A tyrosine on a helix of the target, a bacteriocin immunity protein from Bacillota, lies amid the aromatic and aliphatic side chains of a designed nanobody. The structures and binding effects described here are all computed rather than measured, and may be mistaken.

Target sequence: MFIDKEVAAVRKAKEKELLHLLQEVYHLDTTKKDEKFSQLILSTVYKIENGKNASIECVRLIPFLNQYLLSAPSKELVDLQTFLQRESNFYRGWISFFSWF

Starting nanobody: QLQLVESGGGLVQAGGSLRLSCTASGRTDLMGWFRQGPGKEREFVASIFWYDGDTYYADSVKGRFTISRDNAKNTLYLQMNSLKSEDTAVYYCAKYGSPRGIISIHSVDSIDVWGKGTRVTVSS

Co-folded model of the target and the binder:
């Protein structure tokens, strides 16, 4: 019981950080010019907030992250990529994550 | 900037159906329907994620209401079946705002743009 509460609290804190990083990327000028990417980030944010699995929802962002990290890098994109790489083992469902970066 | 224009409201008998429409004047993102009944606060009804078409519903309308979109017409729909007197409300088309704000699909504070509303009255 107490161990389950501690794991849930850690997961909730990490989801809060992920949502913040997604919000920062959403507001980039390069993101706003890409309708498909901006809609996908917005849907990802609200789906995670509505209890959907964060690793599953973020998978669809990876091609856009790879593209923009190369063509229009920013602190916000690097911070999000760093978070996703650091936390991949924590989110169990990110088994293929490294193969996409 | 973005303008939302609802239509399709009216008077209907309990058990009946209505379809609401909402035409958006520009780029659309996450959208939904909210409603405000007499003496009540505005509440979530349904939302649709424009990119992939996924939908979410308030428990009170699940199985009776269907939200949909027509991407070519920039139009959002709410099909309301098996209407009840408690469905009497002004229905508002809504566009969800920036994620820097409150992030809850159910919260009125998440809404960036509101339509003018269309009245639905369900008579016994």

Numbering is sequential along each chain and follows no antibody scheme. The tyrosine, target Tyr46, initially meets binder Leu30, Phe49, Tyr96, Ile103 and Ser110, while binder Asp52 and Asp54 pair with nearby positive charges. Each mutant derives from, and is compared with, the best sequence so far, termed the working design.

## S104F and S110G

Together, S104F and S110G are predicted to impair binding severely. In the binder's long third loop (CDR3), Ser104 grazes target Tyr46 and Glu49, and Ser110 rests against Tyr46. The mutant has no reliable bound structure, so the effect of added bulk cannot be separated from that of a lost side chain.

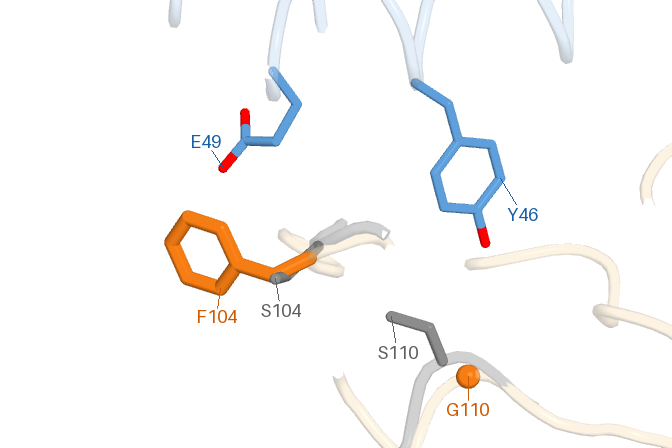
S104F and S110G beside target Tyr46 and Glu49, with old side chains in gray, new ones in orange and target residues in blue. Each close-up shows one of several predicted models, with close polar atoms joined by dashes; the text follows the consensus of the predictions, so the two can differ.

## D52E

With D52E in place, modelled binding is about the same. Binder Asp52 forms salt bridges with target Lys47 and Arg60; the longer glutamate keeps both, reaches Leu40 and hydrogen-bonds to Ser43. Other contacts come and go, the losses including a salt bridge from binder Arg100 to target Glu24. The changes apparently cancel, and Asp52 stays.

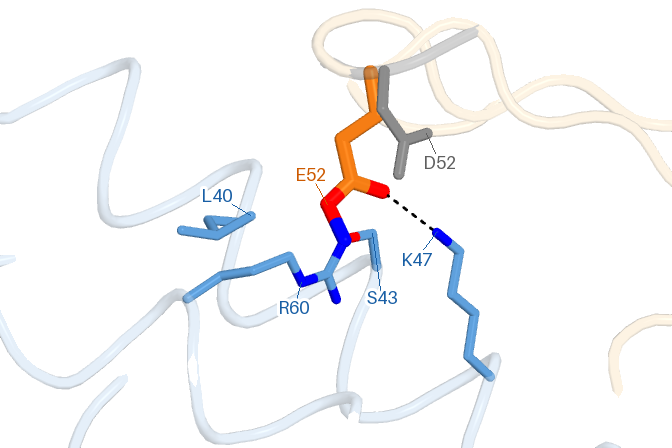
D52E with target Leu40, Ser43, Lys47 and Arg60.

## S104Y

Computationally, the S104Y mutant compares very unfavorably with the working design. The binder's serine only brushes target Tyr46 and Glu49, yet with tyrosine no dependable complex emerges. Like the earlier mutant containing phenylalanine here, this suggests little room for a ring.

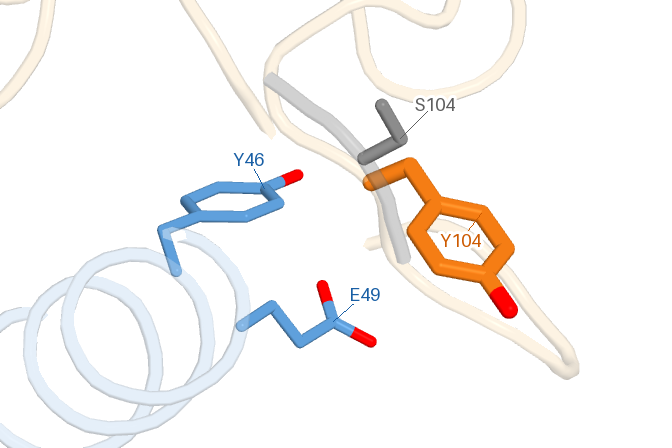
S104Y near target Tyr46 and Glu49.

## D29S and G97R

Binding after D29S and G97R is predicted to be much stronger. Binder Asp29 lies against target Gln39, whereas the smaller, neutral serine meets Leu42, a hydrophobic neighbor less suited to a carboxylate. Binder Gly97 scarcely reaches target Leu42 and Tyr46, but Arg97 hydrogen-bonds to Tyr46 through its own backbone.

Binder Ser98, Pro99 and Ile105 also gain contacts with target Tyr26, His27 and Asn50, respectively, although a few others disappear, including the salt bridge to target Glu24. Replacing a flexible glycine may settle CDR3 into a better shape, but neither substitution can be credited alone. Both enter the working design.

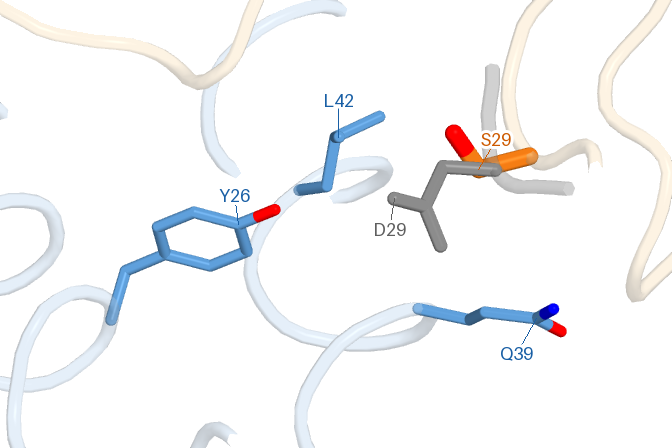
D29S with target Tyr26, Gln39 and Leu42.

## G101D

G101D brings a large predicted impairment. The backbone of binder Gly101 hydrogen-bonds to target Gln23, whereas the aspartate mutant cannot be placed reliably. Glycine permits backbone angles that other residues resist, and this turn may need them.

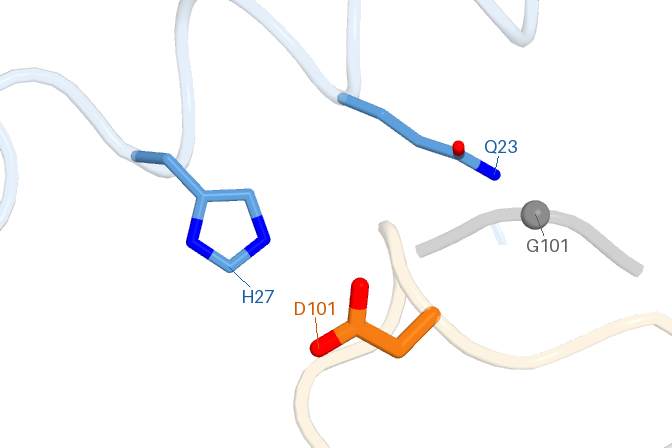
G101D laid onto the earlier design's pose, with target Gln23 and His27.

## F49E and D52R

With F49E and D52R in place, expected binding is far weaker, and the bound arrangement is uncertain. Binder Phe49 ordinarily covers target Ser43, Tyr46 and Lys47, while binder Asp52 pairs with target Lys47 and Arg60. Placing a charge in the aromatic patch could be costly, as could facing two positive residues with a third.

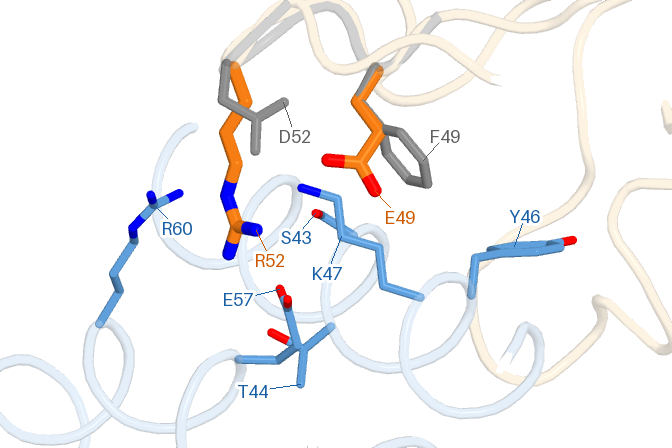
F49E and D52R laid onto the earlier design's pose, near target Ser43, Tyr46, Lys47 and Arg60.

## R100S and G101Y

In the calculations, the binder carrying R100S and G101Y fares far worse and finds no clear position on the target. Binder Arg100 otherwise lies against target His27 and hydrogen-bonds to it, while binder Gly101 bonds to target Gln23. A need for glycine would fit both this result and G101D, though shortening the arginine may contribute.

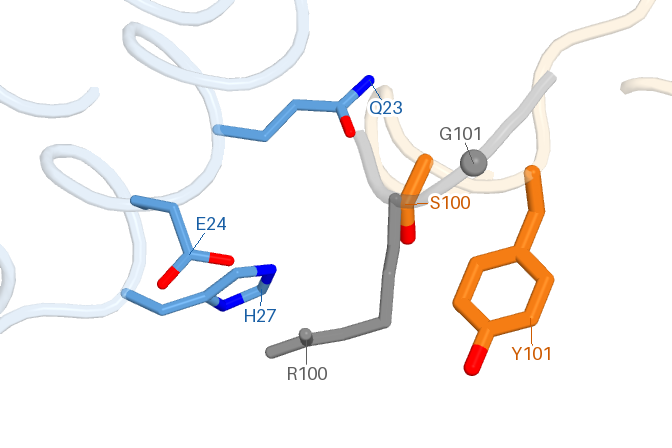
R100S and G101Y with target Gln23, Glu24 and His27.

## S29L and R100L

Predicted binding after S29L and R100L is much weaker. Leucine may crowd the spot where binder Ser29 meets target Leu42, and its side chain cannot reproduce the hydrogen bond from binder Arg100 to target His27. Without a trustworthy structure, both explanations remain open.

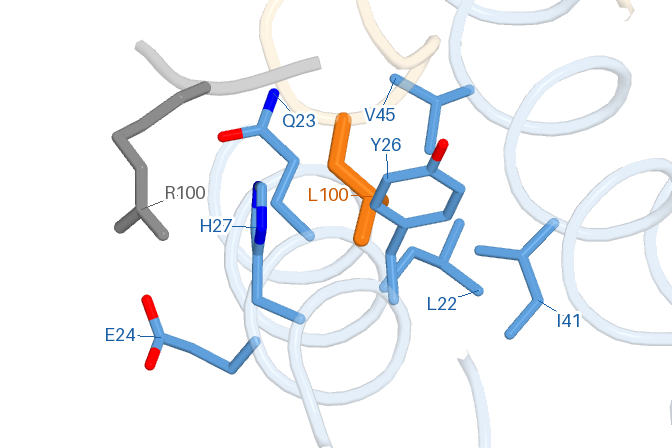
R100L laid onto the earlier design's pose, near target Gln23, Glu24, Tyr26 and His27.

## Y96F and I103Y

For Y96F with I103Y, the forecast is a severe impairment, with no well-defined complex. In the working design, binder Tyr96 touches target Tyr46, and binder Ile103 fits against target Val45, Tyr46 and Glu49. Either the missing hydroxyl or the bulkier ring could disturb this packing.

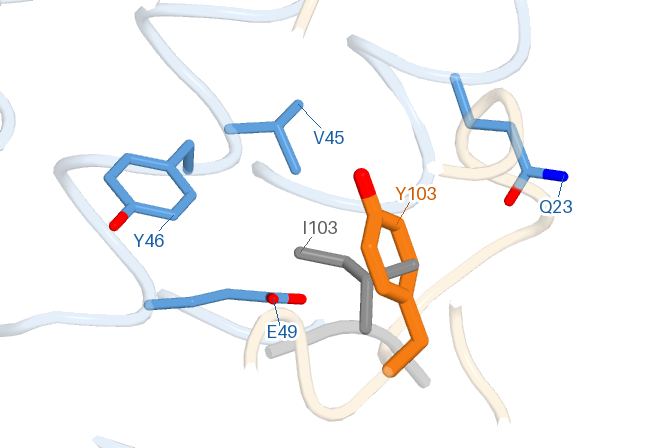
I103Y with target Gln23, Val45, Tyr46 and Glu49.

## R97M and P99Q

With R97M and P99Q in place, computed binding is far weaker and its geometry unresolved. Binder Arg97 normally bonds to target Tyr46, while binder Pro99 nestles among target Tyr26, Leu42, Val45 and Tyr46, its backbone bonding to His27. A flexible, polar glutamine seems ill suited to that hydrophobic patch, but the methionine may also be responsible.

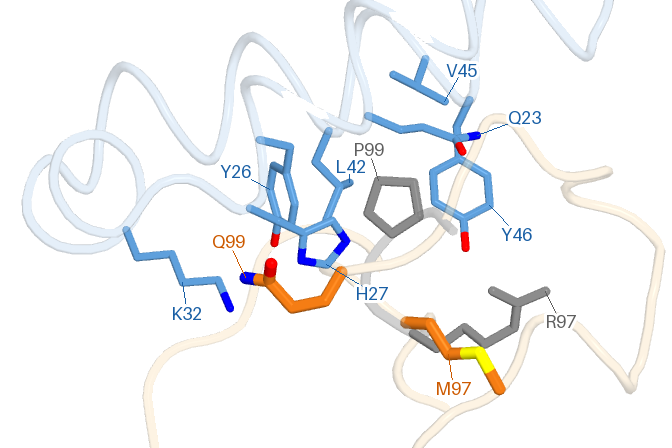
R97M and P99Q laid onto the earlier design's pose, near target Tyr26, His27, Leu42, Val45 and Tyr46.

## H106P

The H106P mutant is modelled as binding much less favorably. Binder His106 hydrogen-bonds to target Asn50, whereas proline makes no lasting contact. The neighboring backbone gains bonds to target Glu49 and Asn50, but binder Leu30, Tyr96 and Ser98 lose their respective contacts with target Leu42, Tyr46 and Tyr26. Proline probably reshapes the loop at the expense of more valuable interactions.

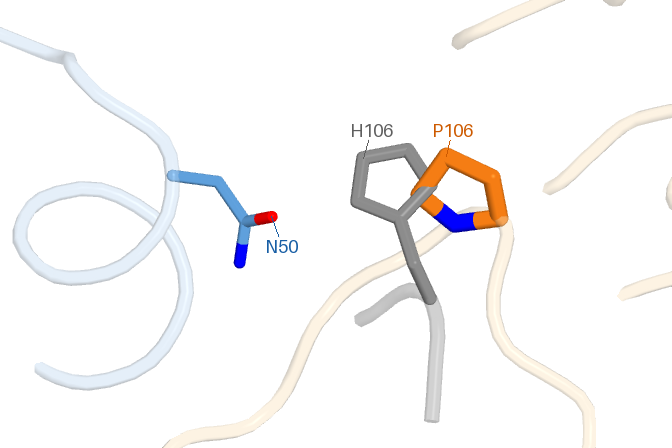
H106P beside target Asn50.

## S98H

Binding after S98H is predicted to be stronger, and the substitution joins the working design. Binder Ser98 and its histidine replacement both touch target Tyr26 and hydrogen-bond to it, so the contacts alone do not explain the gain. The imidazole may offer the tyrosine ring a broader surface while preserving the polar interaction.

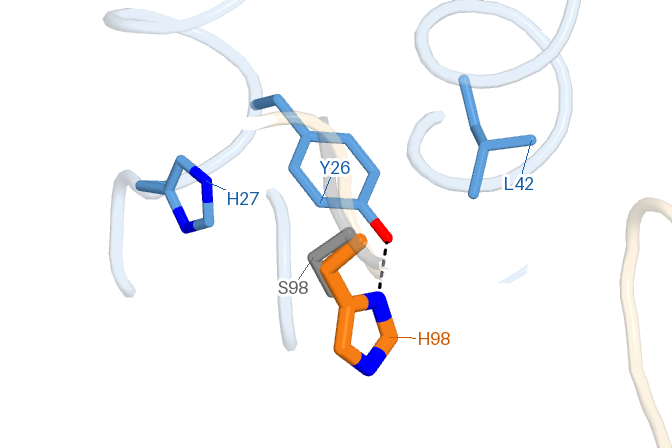
S98H with target Tyr26, His27 and Leu42.

## R97M

R97M alone is expected to impair binding greatly, and yields no credible complex. Binder Arg97 bonds to target Tyr46 through its backbone, which methionine could also supply. The arginine side chain may therefore act indirectly, perhaps by supporting the loop.

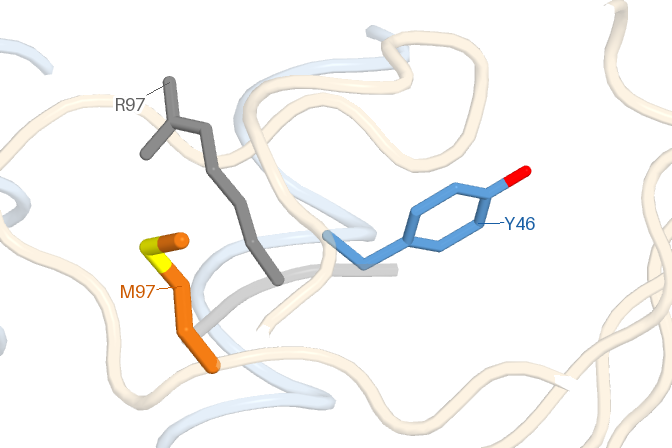
R97M beside target Tyr46.

## F49Y and Y96E

With F49Y and Y96E in place, predicted binding is far weaker, and the nanobody's placement is doubtful. Binder Phe49 and Tyr96 both lean on target Tyr46 in the working design. One substitution adds a hydroxyl and the other trades a ring for a charge, so either may make this cluster too polar.

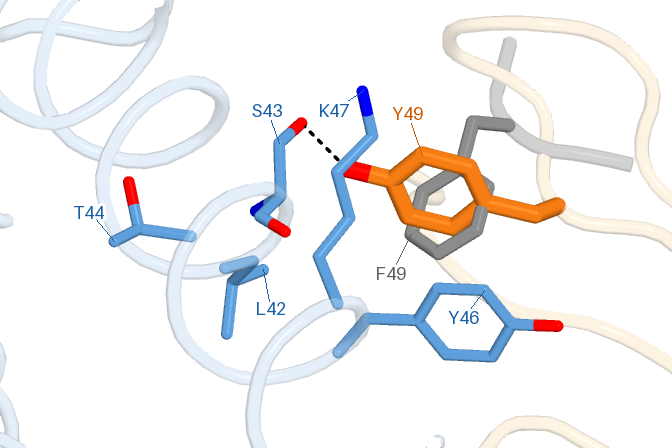
F49Y with target Leu42, Ser43, Tyr46 and Lys47.

## L30N

Computationally, the binder carrying L30N compares very poorly, with no convincing bound orientation. Binder Leu30 sits against target Leu42 and Tyr46. Asparagine is similar in size but polar, which suggests that hydrophobic character matters here.

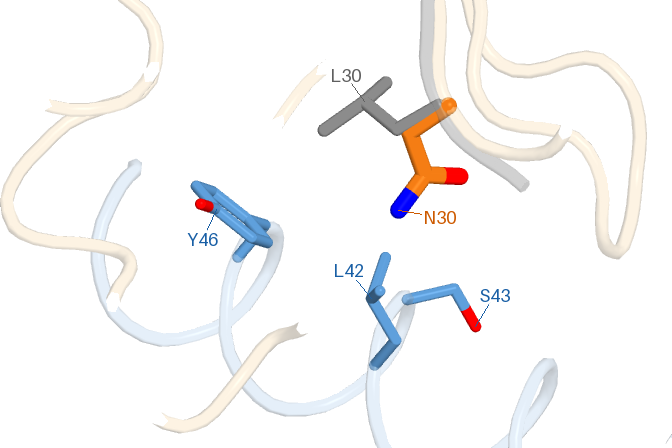
L30N laid onto the earlier design's pose, with target Leu42, Ser43 and Tyr46.

## R97Y

Modelled binding after R97Y is much weaker, although the backbone bond to target Tyr46 survives. Binder Ser29 gains contact with target Gln39, but binder Asp52 loses its salt bridge to target Arg60, and binder Pro99 loses its bond to target His27 and its packing against Tyr46. As with methionine, the result suggests that arginine helps organize the wider interface.

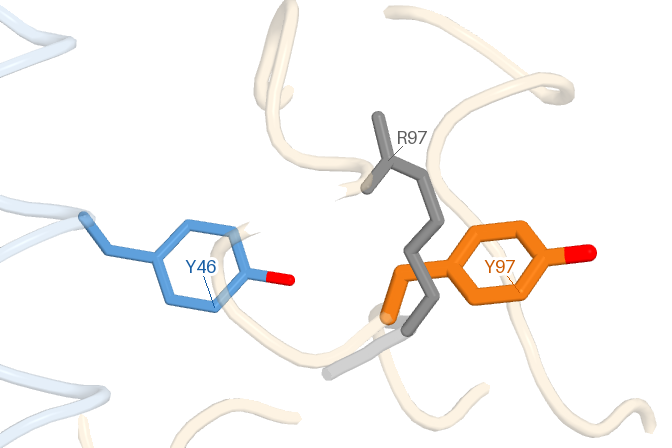
R97Y beside target Tyr46.

## H98V

H98V produces a large computed impairment. Valine touches target Tyr26 and His27 but lacks the hydrogen bond that both histidine and serine make to Tyr26, and binder Pro99 slips off target Tyr46. Packing alone appears insufficient at this position.

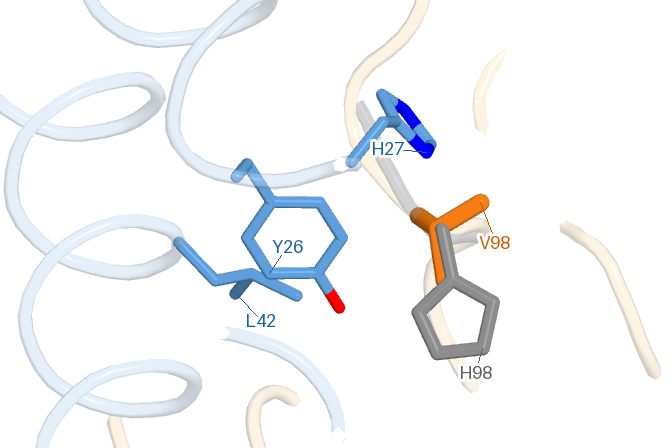
H98V with target Tyr26, His27 and Leu42.

## I103H

With I103H in place, binding is expected to be far weaker. Binder Ile103 spans target Val45, Tyr46 and Glu49, whereas histidine keeps only Tyr46, with which binder Pro99 again loses contact. A flat, polar ring probably fills this space less well than a branched hydrocarbon.

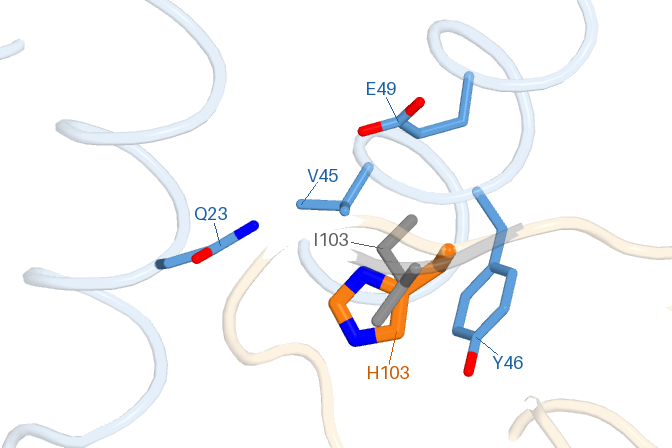
I103H with target Gln23, Val45, Tyr46 and Glu49.

## Y96F and S104I

The mutant carrying Y96F and S104I is calculated to bind far less favorably, without a dependable structure. Binder Tyr96 normally abuts target Tyr46, and binder Ser104 skims target Tyr46 and Glu49. Every mutant enlarging position 104 fares poorly, consistent with crowding, but Y96F is never examined alone and its share is unknown.

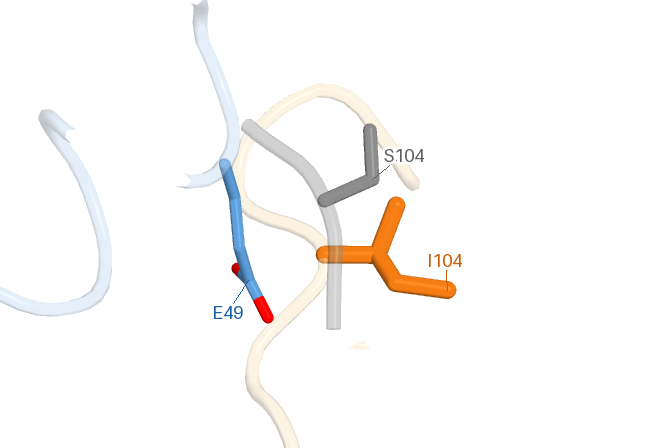
S104I beside target Glu49.

## The resulting interface

The best design carries D29S, G97R and S98H. It is predicted to bind far better than the starting nanobody, and its interface is modelled with confidence.

Final sequence: QLQLVESGGGLVQAGGSLRLSCTASGRTSLMGWFRQGPGKEREFVASIFWYDGDTYYADSVKGRFTISRDNAKNTLYLQMNSLKSEDTAVYYCAKYRHPRGIISIHSVDSIDVWGKGTRVTVSS

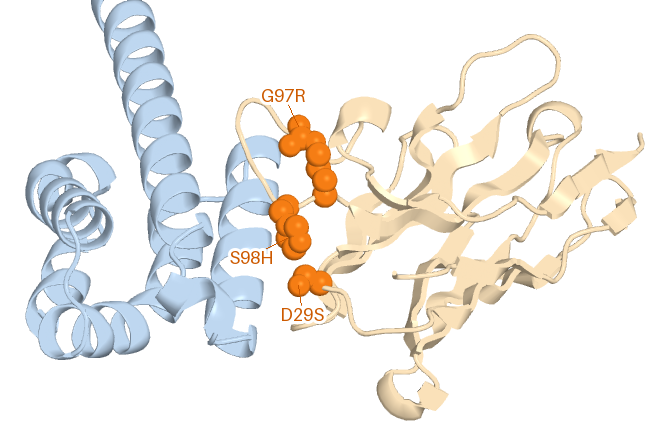
The final complex, with the target in pale blue, the binder in pale orange and the side chains changed by D29S, G97R and S98H as orange spheres.

The predictions favor a largely hydrophobic enclosure for target Tyr46, built from binder Leu30, Phe49, Tyr96, Pro99, Ile103 and Ile105. Beside it, target Lys47 and Arg60 suit acidic partners, with aspartate and glutamate serving comparably at binder position 52. Target Tyr26 appears to prefer a side chain that both packs and hydrogen-bonds, histidine being the best of those tried at binder position 98.

The favored binder also combines a small, neutral Ser29 with Arg97, and keeps Pro99, Arg100 and Gly101 against target Gln23 and His27. The predictions argue against added polarity around target Tyr46, positive charge opposite the basic patch, bulk at binder positions 101 and 104, and proline at 106. Even where a CDR3 residue meets the target only lightly or through its backbone, they favor preserving the side chains that appear to hold the loop in shape.